Nanobody edits against a BURP domain-containing protein

The starting design was a 118-residue nanobody with all three CDR loops and part of its framework set against the target, a BURP domain-containing protein from Pentapetalae. All structures and outcomes here were computed rather than measured, so every effect on binding is a prediction.

Target: MEMMMADALEECEWAPNAGKTKRCVGSIEDMIHFATSLLGRNITARSTESTAGSSHEVMLGTVKGINSRRVTKSVSCHQMLFPFLLYYCHSVPKVRVYEVDLLDPKTKVKINHGVAICHRDTSAWSATHWAFLALGSQPGLIEVCHWIFENDLTWTIAD

Starting nanobody: EVQLVESGGGLVQPGGSLRLSCAASGYFFRSFDMGWYRQAPGKGREFVAAITEFGSTVYADSVKGRFTISRDNSKNTVYLQMNSLRAEDTAVYYCAAWYPWRPEYEYWGQGTQVTVSS

Computed backbone of the complex, before any changes:
């Protein structure tokens, strides 16, 4: 526990990447202030919702691009392991955000709602990052996408 | 800071098996993409396998069908089961980790030696 708290506080002290802004926030009010300072006041929060553990097999259903699939700026907030409410929030420029229906492979019924973020600009990523080796590409040549965890929040300008 | 500690390396005969472990620390331990790389003497670091936070796996062609990567999120530990080992698998094996939101930074363990010889 003490080691995890020290790790969380150390993460709050990391310098942000060029062109990004970050803040650790201890309240929803501070989170909203940070998000609105970067995106304006007309914002929407999204998170992945799960009713079944991460070990269950799922099928992808409808995929909807937020903001008409335009490249946008978002603020992502990650819940930290800490005795008090603590989020690590950071700006994420040049992303596309998608909402995805997650289906039971057997019944085809929607069982979860997923949120994915695709990074348009990967030019600063490590060349040895596994995604480039798996996809046969290089930083800056492809988008790389990942899911938003159920305990995390992604803020975007409202549609 | 993320710390990675590998274990399970050793000396093994061709055709044998080893299981490597990598224990990861960090406040977002379930968020890591994890991977294994290896480096033989006089060569560059080579990708072996990766596993995402949701359990999707990717393998280098040279190890497909022989190696299996897995993770135990309750222990924040990644495993590499290596079967049907060959002499060319001899290398120092490194565990690597990435946060989804900071993929320009990669974290490495100190490595564990695997030696396959008759």
């Amino acid at each position: 526990m003490e080691m995890m708290m020290a790790d969380a506080l150390e993460e709050c002290e990391w310098a942000p990447n060029a062109g990004k802004t970050k803040r650790c926030v201890g309240s929803i009010e501070d989170m909203i202030h940070f998000a609105t300072s970067l995106l304006g006041r007309n914002i929407t929060a999204r998170s992945t919702e799960s009713t079944a553990g991460s070990s269950h097999e799922v099928m992808l259903g409808t995929v909807k691009g937020i903001n008409s699939r335009r490249v946008t700026k978002s603020v992502s907030c990650h819940q930290m392991l800490f005795p008090f409410l603590l989020y690590y929030c950071h700006s994420v420029p040049k992303v596309r955000v998608y909402e995805v229906d997650l289906l039971d492979p057997k019944t085809k019924v929607k069982i979860n709602h997923g949120v994915a973020i695709c990074h348009r600009d990967t030019s600063a990523w490590s060349a040895t990052h596994w995604a480039f080796l798996a996809l046969g590409s290089q930083p800056g040549l492809i988008e790389v996408c990942h899911w938003i965890f159920e305990n995390d929040l992604t803020w975007t300008i409202a549609d | 800071e993320v710390q990675l500690v590998e274990s399970g390396g050793g000396l093994v005969q061709p055709g044998g098996s080893l299981r490597l472990s990598c224990a990861a620390s960090g406040y977002f331990f379930r968020s890591f993409d994890m991977g294994w790389y290896r480096q033989a003497p006089g060569k560059g670091r080579e990708f072996v396998a990766a596993i995402t936070e949701f359990g999707s796996t990717v393998y280098a062609d040279s190890v497909k069908g022989r190696f299996t990567i897995s993770r135990d999120n309750s222990k924040n530990t990644v495993y590499l089961q290596m079967n049907s080992l060959r002499a060319e698998d001899t290398a120092v094996y490194y565990c690597a980790a990435w946060y989804p939101w900071r993929p320009e930074y990669e974290y490495w363990g100190q490595g564990t030696q695997v030696t396959v010889s008759s």

Numbering runs sequentially along each chain, without an antibody scheme. CDR1 lay against the target's first helix and Met80, CDR2 against target Trp130, Trp147 and Phe149, and CDR3 across target strand residues His78, Tyr88 and His90. Each variant was compared with the parent sequence, the best design up to that point.

Variant 1. Changing tyrosine 27 to arginine and phenylalanine 54 to methionine was predicted to be harmless. In CDR1, Arg27 traded contact with target Ala8 and Met80 for salt bridges to Glu10 and Glu11. In CDR2, Met54 kept target Trp147 but lost Phe149. Gains and losses may have cancelled, and the parent sequence stayed.

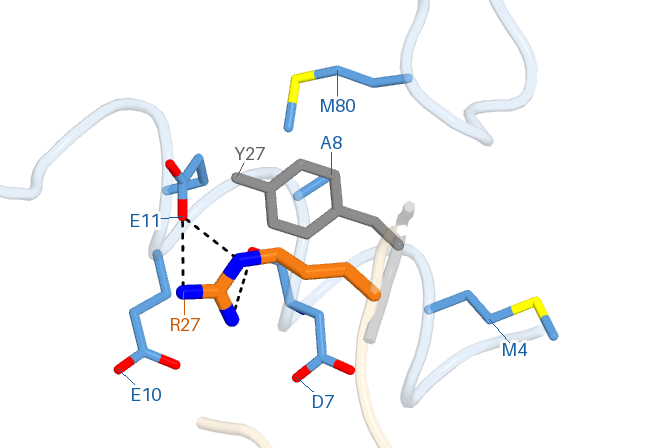
Tyrosine 27 to arginine near target Asp7, Glu10 and Glu11, with the old side chain gray, the new one orange and target residues blue. Here and below, any dashes link polar atoms that lie close in one sampled model; the text follows the consensus of the predictions, so the two can differ.

Variant 2. With phenylalanine 28 to leucine and phenylalanine 54 to aspartate, the design underperformed in silico and was dropped. No reliable pose emerged. The original rings had rested on target His78 and Met80, and on Trp147 and Phe149, respectively; a carboxylate plausibly suited that aromatic pair poorly.

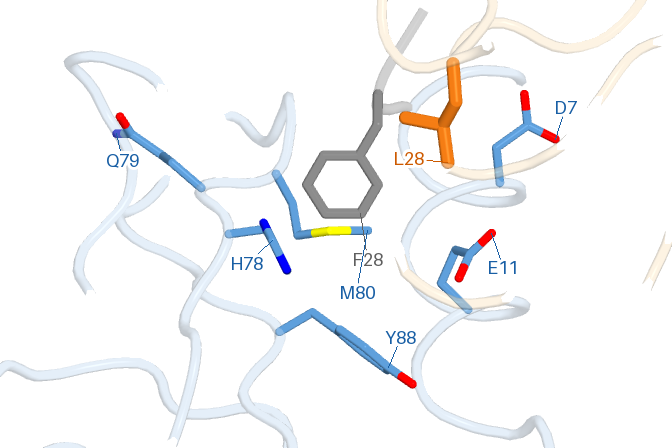
Phenylalanine 28 to leucine, with target His78, Gln79 and Met80.

Variant 3. Tyrosine 27 to glutamine and tryptophan 101 to tyrosine left predicted affinity about level, and neither was kept. Gln27 hydrogen-bonded to the target backbone at Met4 and Leu81. In CDR3, the smaller Tyr101 retained target His78 and His90 but lost Tyr88.

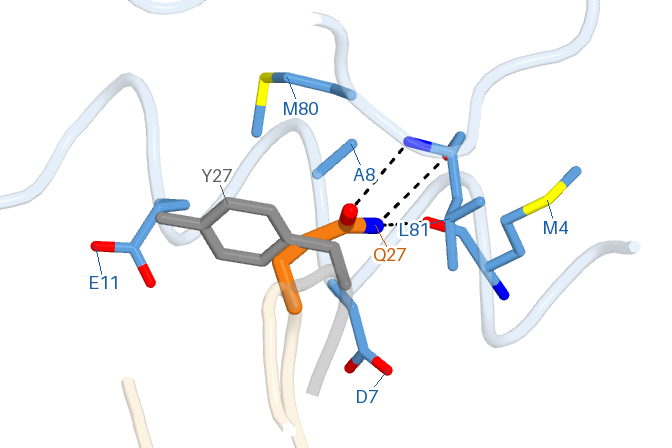
Tyrosine 27 to glutamine, with target Met4, Met80 and Leu81.

Variant 4. Pairing tryptophan 101 to tyrosine with glutamate 104 to threonine lowered predicted affinity, and the pair was discarded. The complex could not be placed with confidence. Since variant 3 had tolerated Tyr101, suspicion fell on removing Glu104, which had bonded to target Asn17 and touched Trp125.

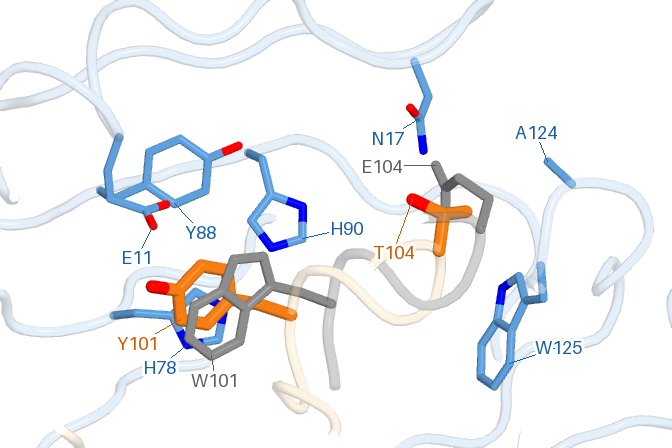
Tryptophan 101 to tyrosine and glutamate 104 to threonine, with target Asn17, His90 and Trp125.

Variant 5. Glycine 26 to histidine and phenylalanine 28 to leucine made no clear difference in silico and were not retained. Both new side chains only grazed the target, and nanobody Arg102 lost its salt bridge to target Glu11. This tolerance of Leu28 pointed toward Asp54 as the problem in variant 2.

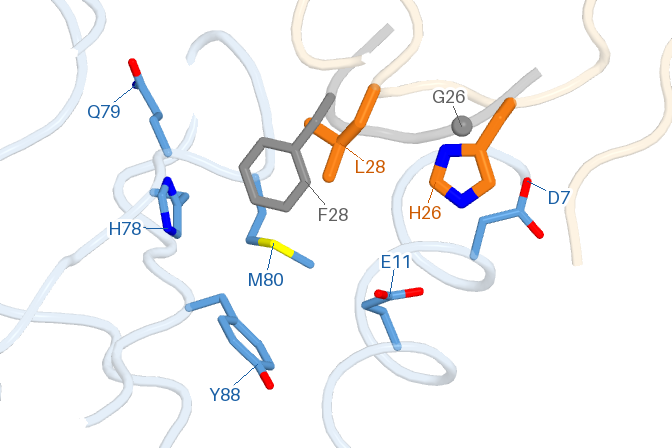
Glycine 26 to histidine and phenylalanine 28 to leucine, with target Glu11, Gln79 and Met80.

Variant 6. After phenylalanine 54 to tryptophan and glutamate 106 to leucine, the design was about as likely to bind, by the model. Trp54 kept target Trp147 and exchanged Phe149 for Thr48 and Leu102. Leu106 replaced hydrogen bonds to target Ser126 and Thr128 with nonpolar contact at Thr128 and His129. The parent sequence stood.

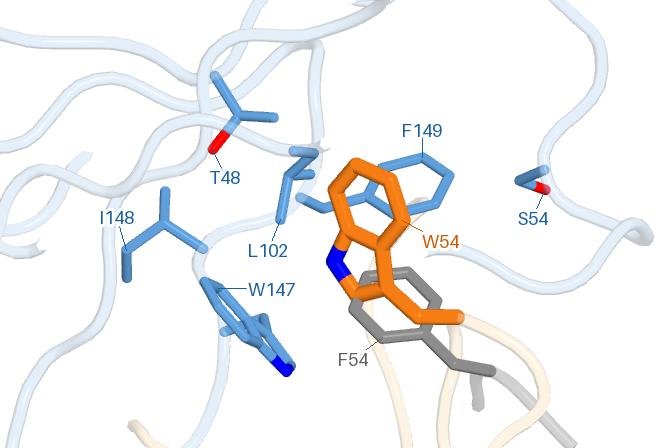
Phenylalanine 54 to tryptophan, with target Thr48, Leu102 and Trp147.

Variant 7. Arginine 102 to serine with glutamate 104 to aspartate was predicted to be harmful and was rejected. The pose was uncertain, but shortening these CDR3 side chains may have cost Arg102's salt bridge to target Glu11 or Glu104's bond to target Asn17.

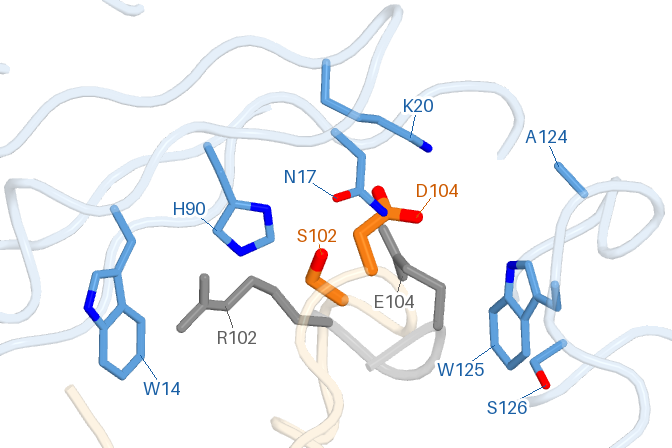
Arginine 102 to serine and glutamate 104 to aspartate, with target Trp14, Asn17 and Trp125.

Variant 8. Serine 31 to aspartate and tyrosine 105 to aspartate proved neutral in silico, leaving the parent sequence in place. Asp31 still touched target Phe149, at no evident cost from the like charge of nearby Asp152. Position 105 remained peripheral, just brushing target Asn17.

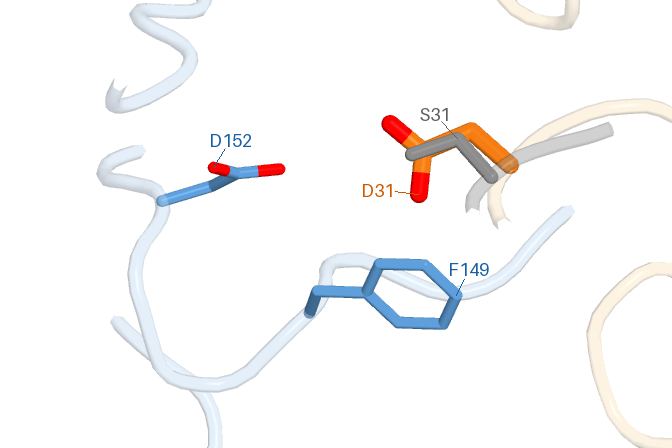
Serine 31 to aspartate, with target Phe149 and Asp152.

Variant 9. Glycine 26 to phenylalanine and glutamate 106 to leucine made binding less likely, by the model, and were set aside. No dependable pose was found. Variant 6 had tolerated Leu106, so Phe26, near target Asp7, was the likelier cause, although bulk alone was a weak explanation given the tolerated His26.

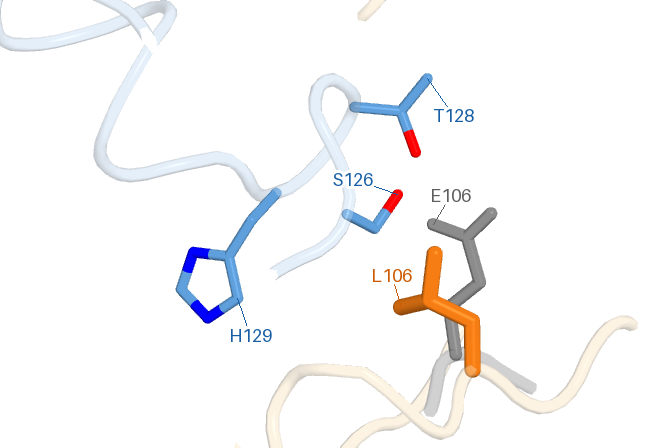
Glutamate 106 to leucine, with target Ser126, Thr128 and His129.

Variant 10. With serine 31 to leucine and glutamate 53 to aspartate, the design outperformed in silico and became the parent sequence. Leu31 reached target His78 and Met80 instead of Phe149, and nanobody Phe28 gained target Tyr88. Asp53 lost target Phe149 and sat near the like-charged Asp152. Fuller nonpolar contact along CDR1 was a plausible reason, though neither edit was tested alone.

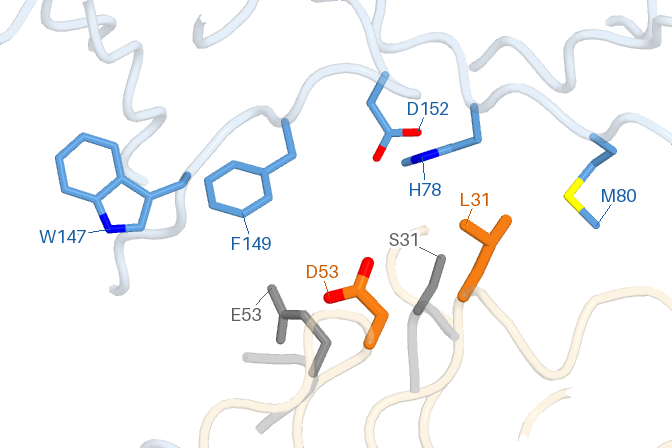
Serine 31 to leucine and glutamate 53 to aspartate, with target His78, Met80 and Asp152.

Variant 11. Threonine 52 to valine and tryptophan 101 to tyrosine raised predicted affinity, and both were carried forward. Val52 stayed against target Trp130, now without a hydroxyl. The pose shifted: Trp101 had bonded to target Glu11 and Tyr88, whereas Tyr101 settled among Ser76, His78, His90, Val92, Ile117, His146 and Ile148. The smaller ring seemed to fit this pocket, but it had not done so in variant 3, so the surrounding edits probably mattered.

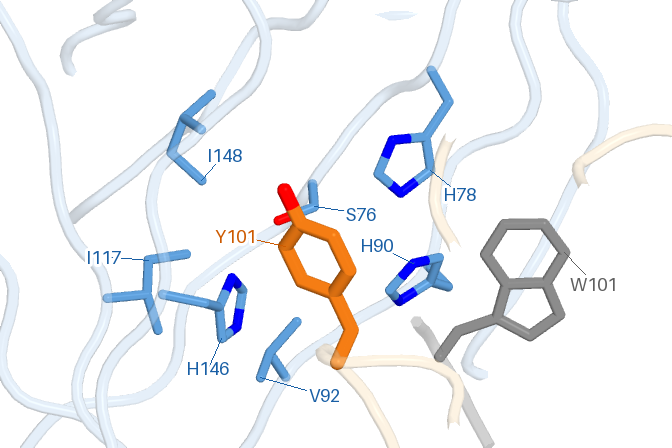
Tryptophan 101 to tyrosine, with target His78, His90, Val92, Ile117 and Ile148.

Variant 12. Tyrosine 101 to tryptophan and glutamate 104 to aspartate gave much lower predicted affinity and were rejected. Trp101 kept only target His78 and His90 from the pocket. Position 104 made marginal contact before and after, suggesting that the larger ring mattered more.

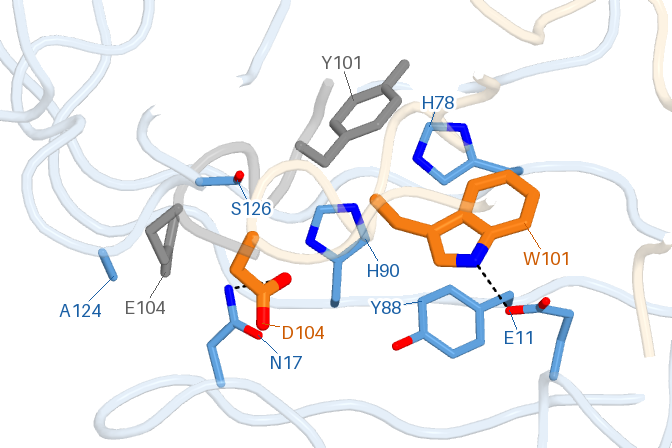
Tyrosine 101 to tryptophan and glutamate 104 to aspartate, with target Asn17, His78 and His90.

Variant 13. The variant with tyrosine 27 to arginine and arginine 30 to isoleucine underperformed in silico and was not kept. Arg27 lost the tyrosine's bonds to the target backbone at Met80 and Leu81, gaining one at Met4. Ile30 touched target Phe149 but could not replace Arg30's salt bridge to Asp152 or its bond to the Gln79 backbone. That loss may have dominated, as variant 1 had tolerated Arg27.

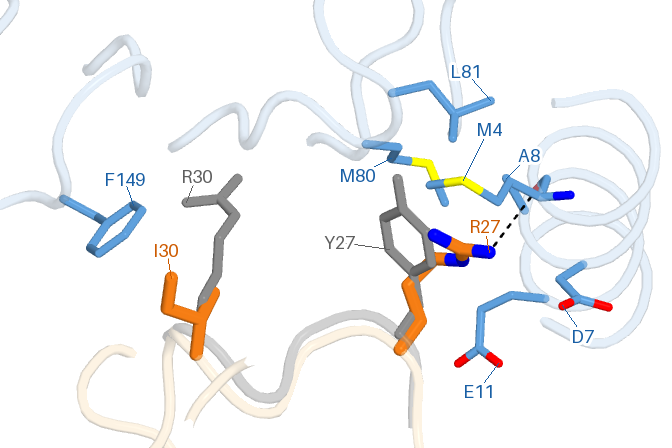
Tyrosine 27 to arginine and arginine 30 to isoleucine, with target Met4, Met80 and Phe149.

Variant 14. Tyrosine 99 to serine with glutamate 106 to isoleucine was predicted to be very harmful and was discarded. The model gave no trustworthy pose. Serine was probably too short for Tyr99's hydrogen bonds to target His78 and His90, and isoleucine could not reproduce Glu106's bond to target Ser126.

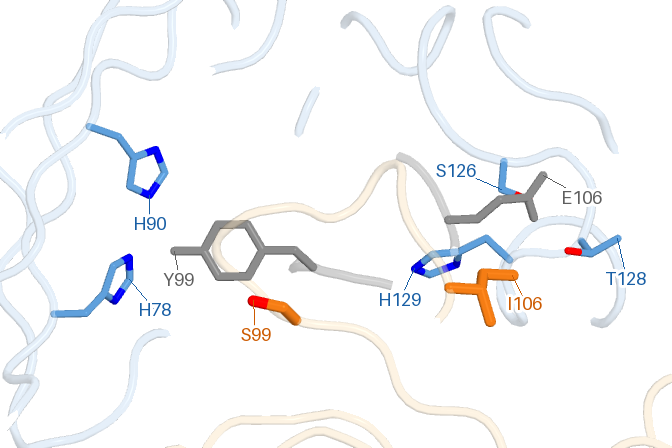
Tyrosine 99 to serine and glutamate 106 to isoleucine, with target His78, His90 and Ser126.

Variant 15. Aspartate 33 to histidine and phenylalanine 54 to tryptophan were together predicted to be helpful and entered the parent sequence. In CDR1, His33 preserved the hydrogen bond to target Trp130 without a negative charge. Trp54 kept target Trp147 and swapped Phe149 for Thr48. These modest changes did not clearly explain the gain, and Trp54 had been part of a neutral pair in variant 6.

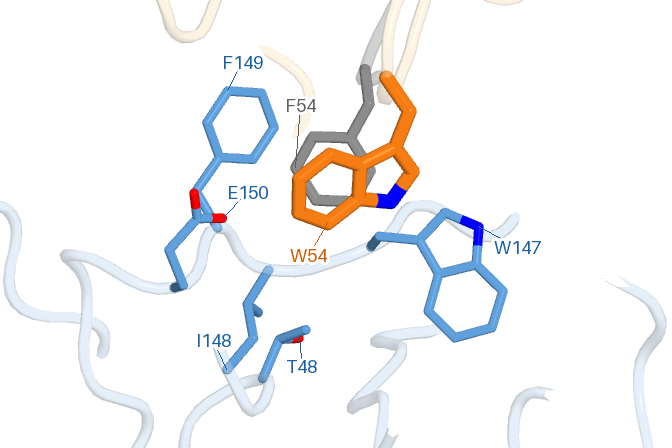
Phenylalanine 54 to tryptophan, with target Thr48, Trp147 and Phe149.

Variant 16. On this parent sequence, tyrosine 101 to tryptophan and glutamate 104 to aspartate made the design far less likely to bind, by the model, and were dropped. The pose shifted, with Trp101 leaving the pocket's nonpolar residues for target Glu11 and Tyr88, and nanobody Arg30 losing its bond to target Gln79. Asp104's new bond to target Asn17 apparently did not compensate.

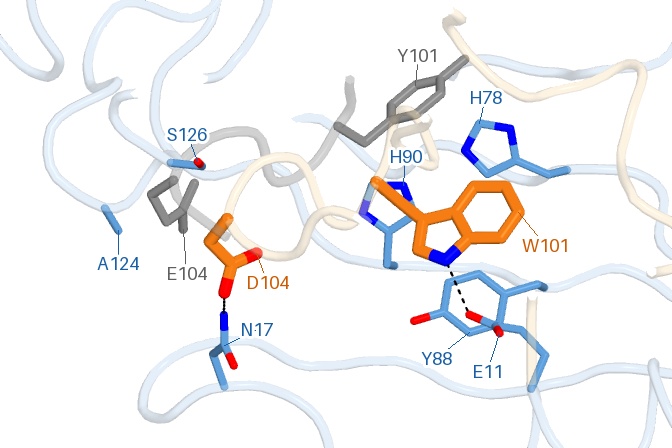
Tyrosine 101 to tryptophan and glutamate 104 to aspartate, with target Glu11, Asn17 and Tyr88.

Variant 17. Predicted affinity fell sharply with histidine 33 to serine and aspartate 53 to glutamate, so the parent sequence stayed. Ser33 touched target Trp130 without bonding to it. Asp53 had come to lie against target His146 and bond to the Trp147 backbone; the longer glutamate met Phe149 instead. Either lost bond could have contributed.

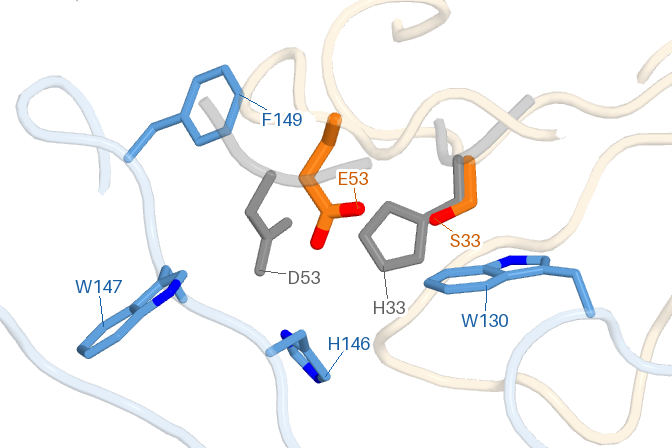
Histidine 33 to serine and aspartate 53 to glutamate, with target Trp130, His146, Trp147 and Phe149.

Variant 18. With aspartate 53 to lysine and tyrosine 99 to histidine, the design underperformed badly in silico and was rejected. No convincing pose resulted. Lysine reversed the charge beside target His146 and Trp147, while histidine may have lacked the reach to bridge target His78 and His90.

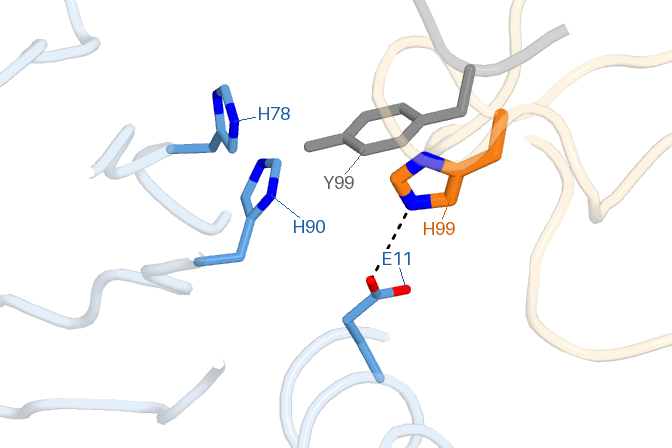
Tyrosine 99 to histidine, with target Glu11, His78 and His90.

The best design was variant 15, carrying Leu31, His33, Val52, Asp53, Trp54 and Tyr101. It far outperformed the start in silico, although its modelled interface was only moderately confident.

Final nanobody: EVQLVESGGGLVQPGGSLRLSCAASGYFFRLFHMGWYRQAPGKGREFVAAIVDWGSTVYADSVKGRFTISRDNSKNTVYLQMNSLRAEDTAVYYCAAWYPYRPEYEYWGQGTQVTVSS

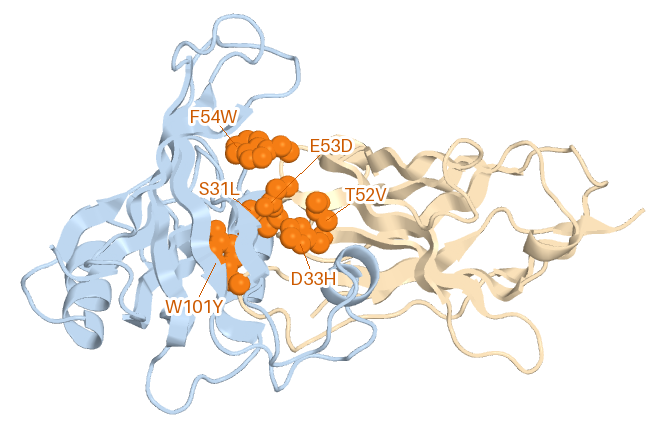
The final complex, with the target pale blue, the nanobody pale orange and side chains differing from the start as orange spheres.

Because edits came in pairs, single-position preferences remained inferences. The predictions favored nanobody Tyr101 in the target pocket bounded by His90, Val92, Ile117 and Ile148, with Tyr99 bonding to target His78 and His90. In CDR1, they favored nonpolar Leu31 near target His78 and Phe149, and Arg30 paired with target Asp152. Target Trp130 was best met by a hydrogen-bonding His33 and a nonpolar Val52, and target Trp147 by a short Asp53 at its backbone and a large aromatic at 54. Nanobody positions 27, 28 and 105 looked more forgiving. The predictions argued against aspartate at 54, longer or positive side chains at 53, shorter ones at 99 or 104, removing Arg30, and restoring tryptophan at 101 once the pocket was filled.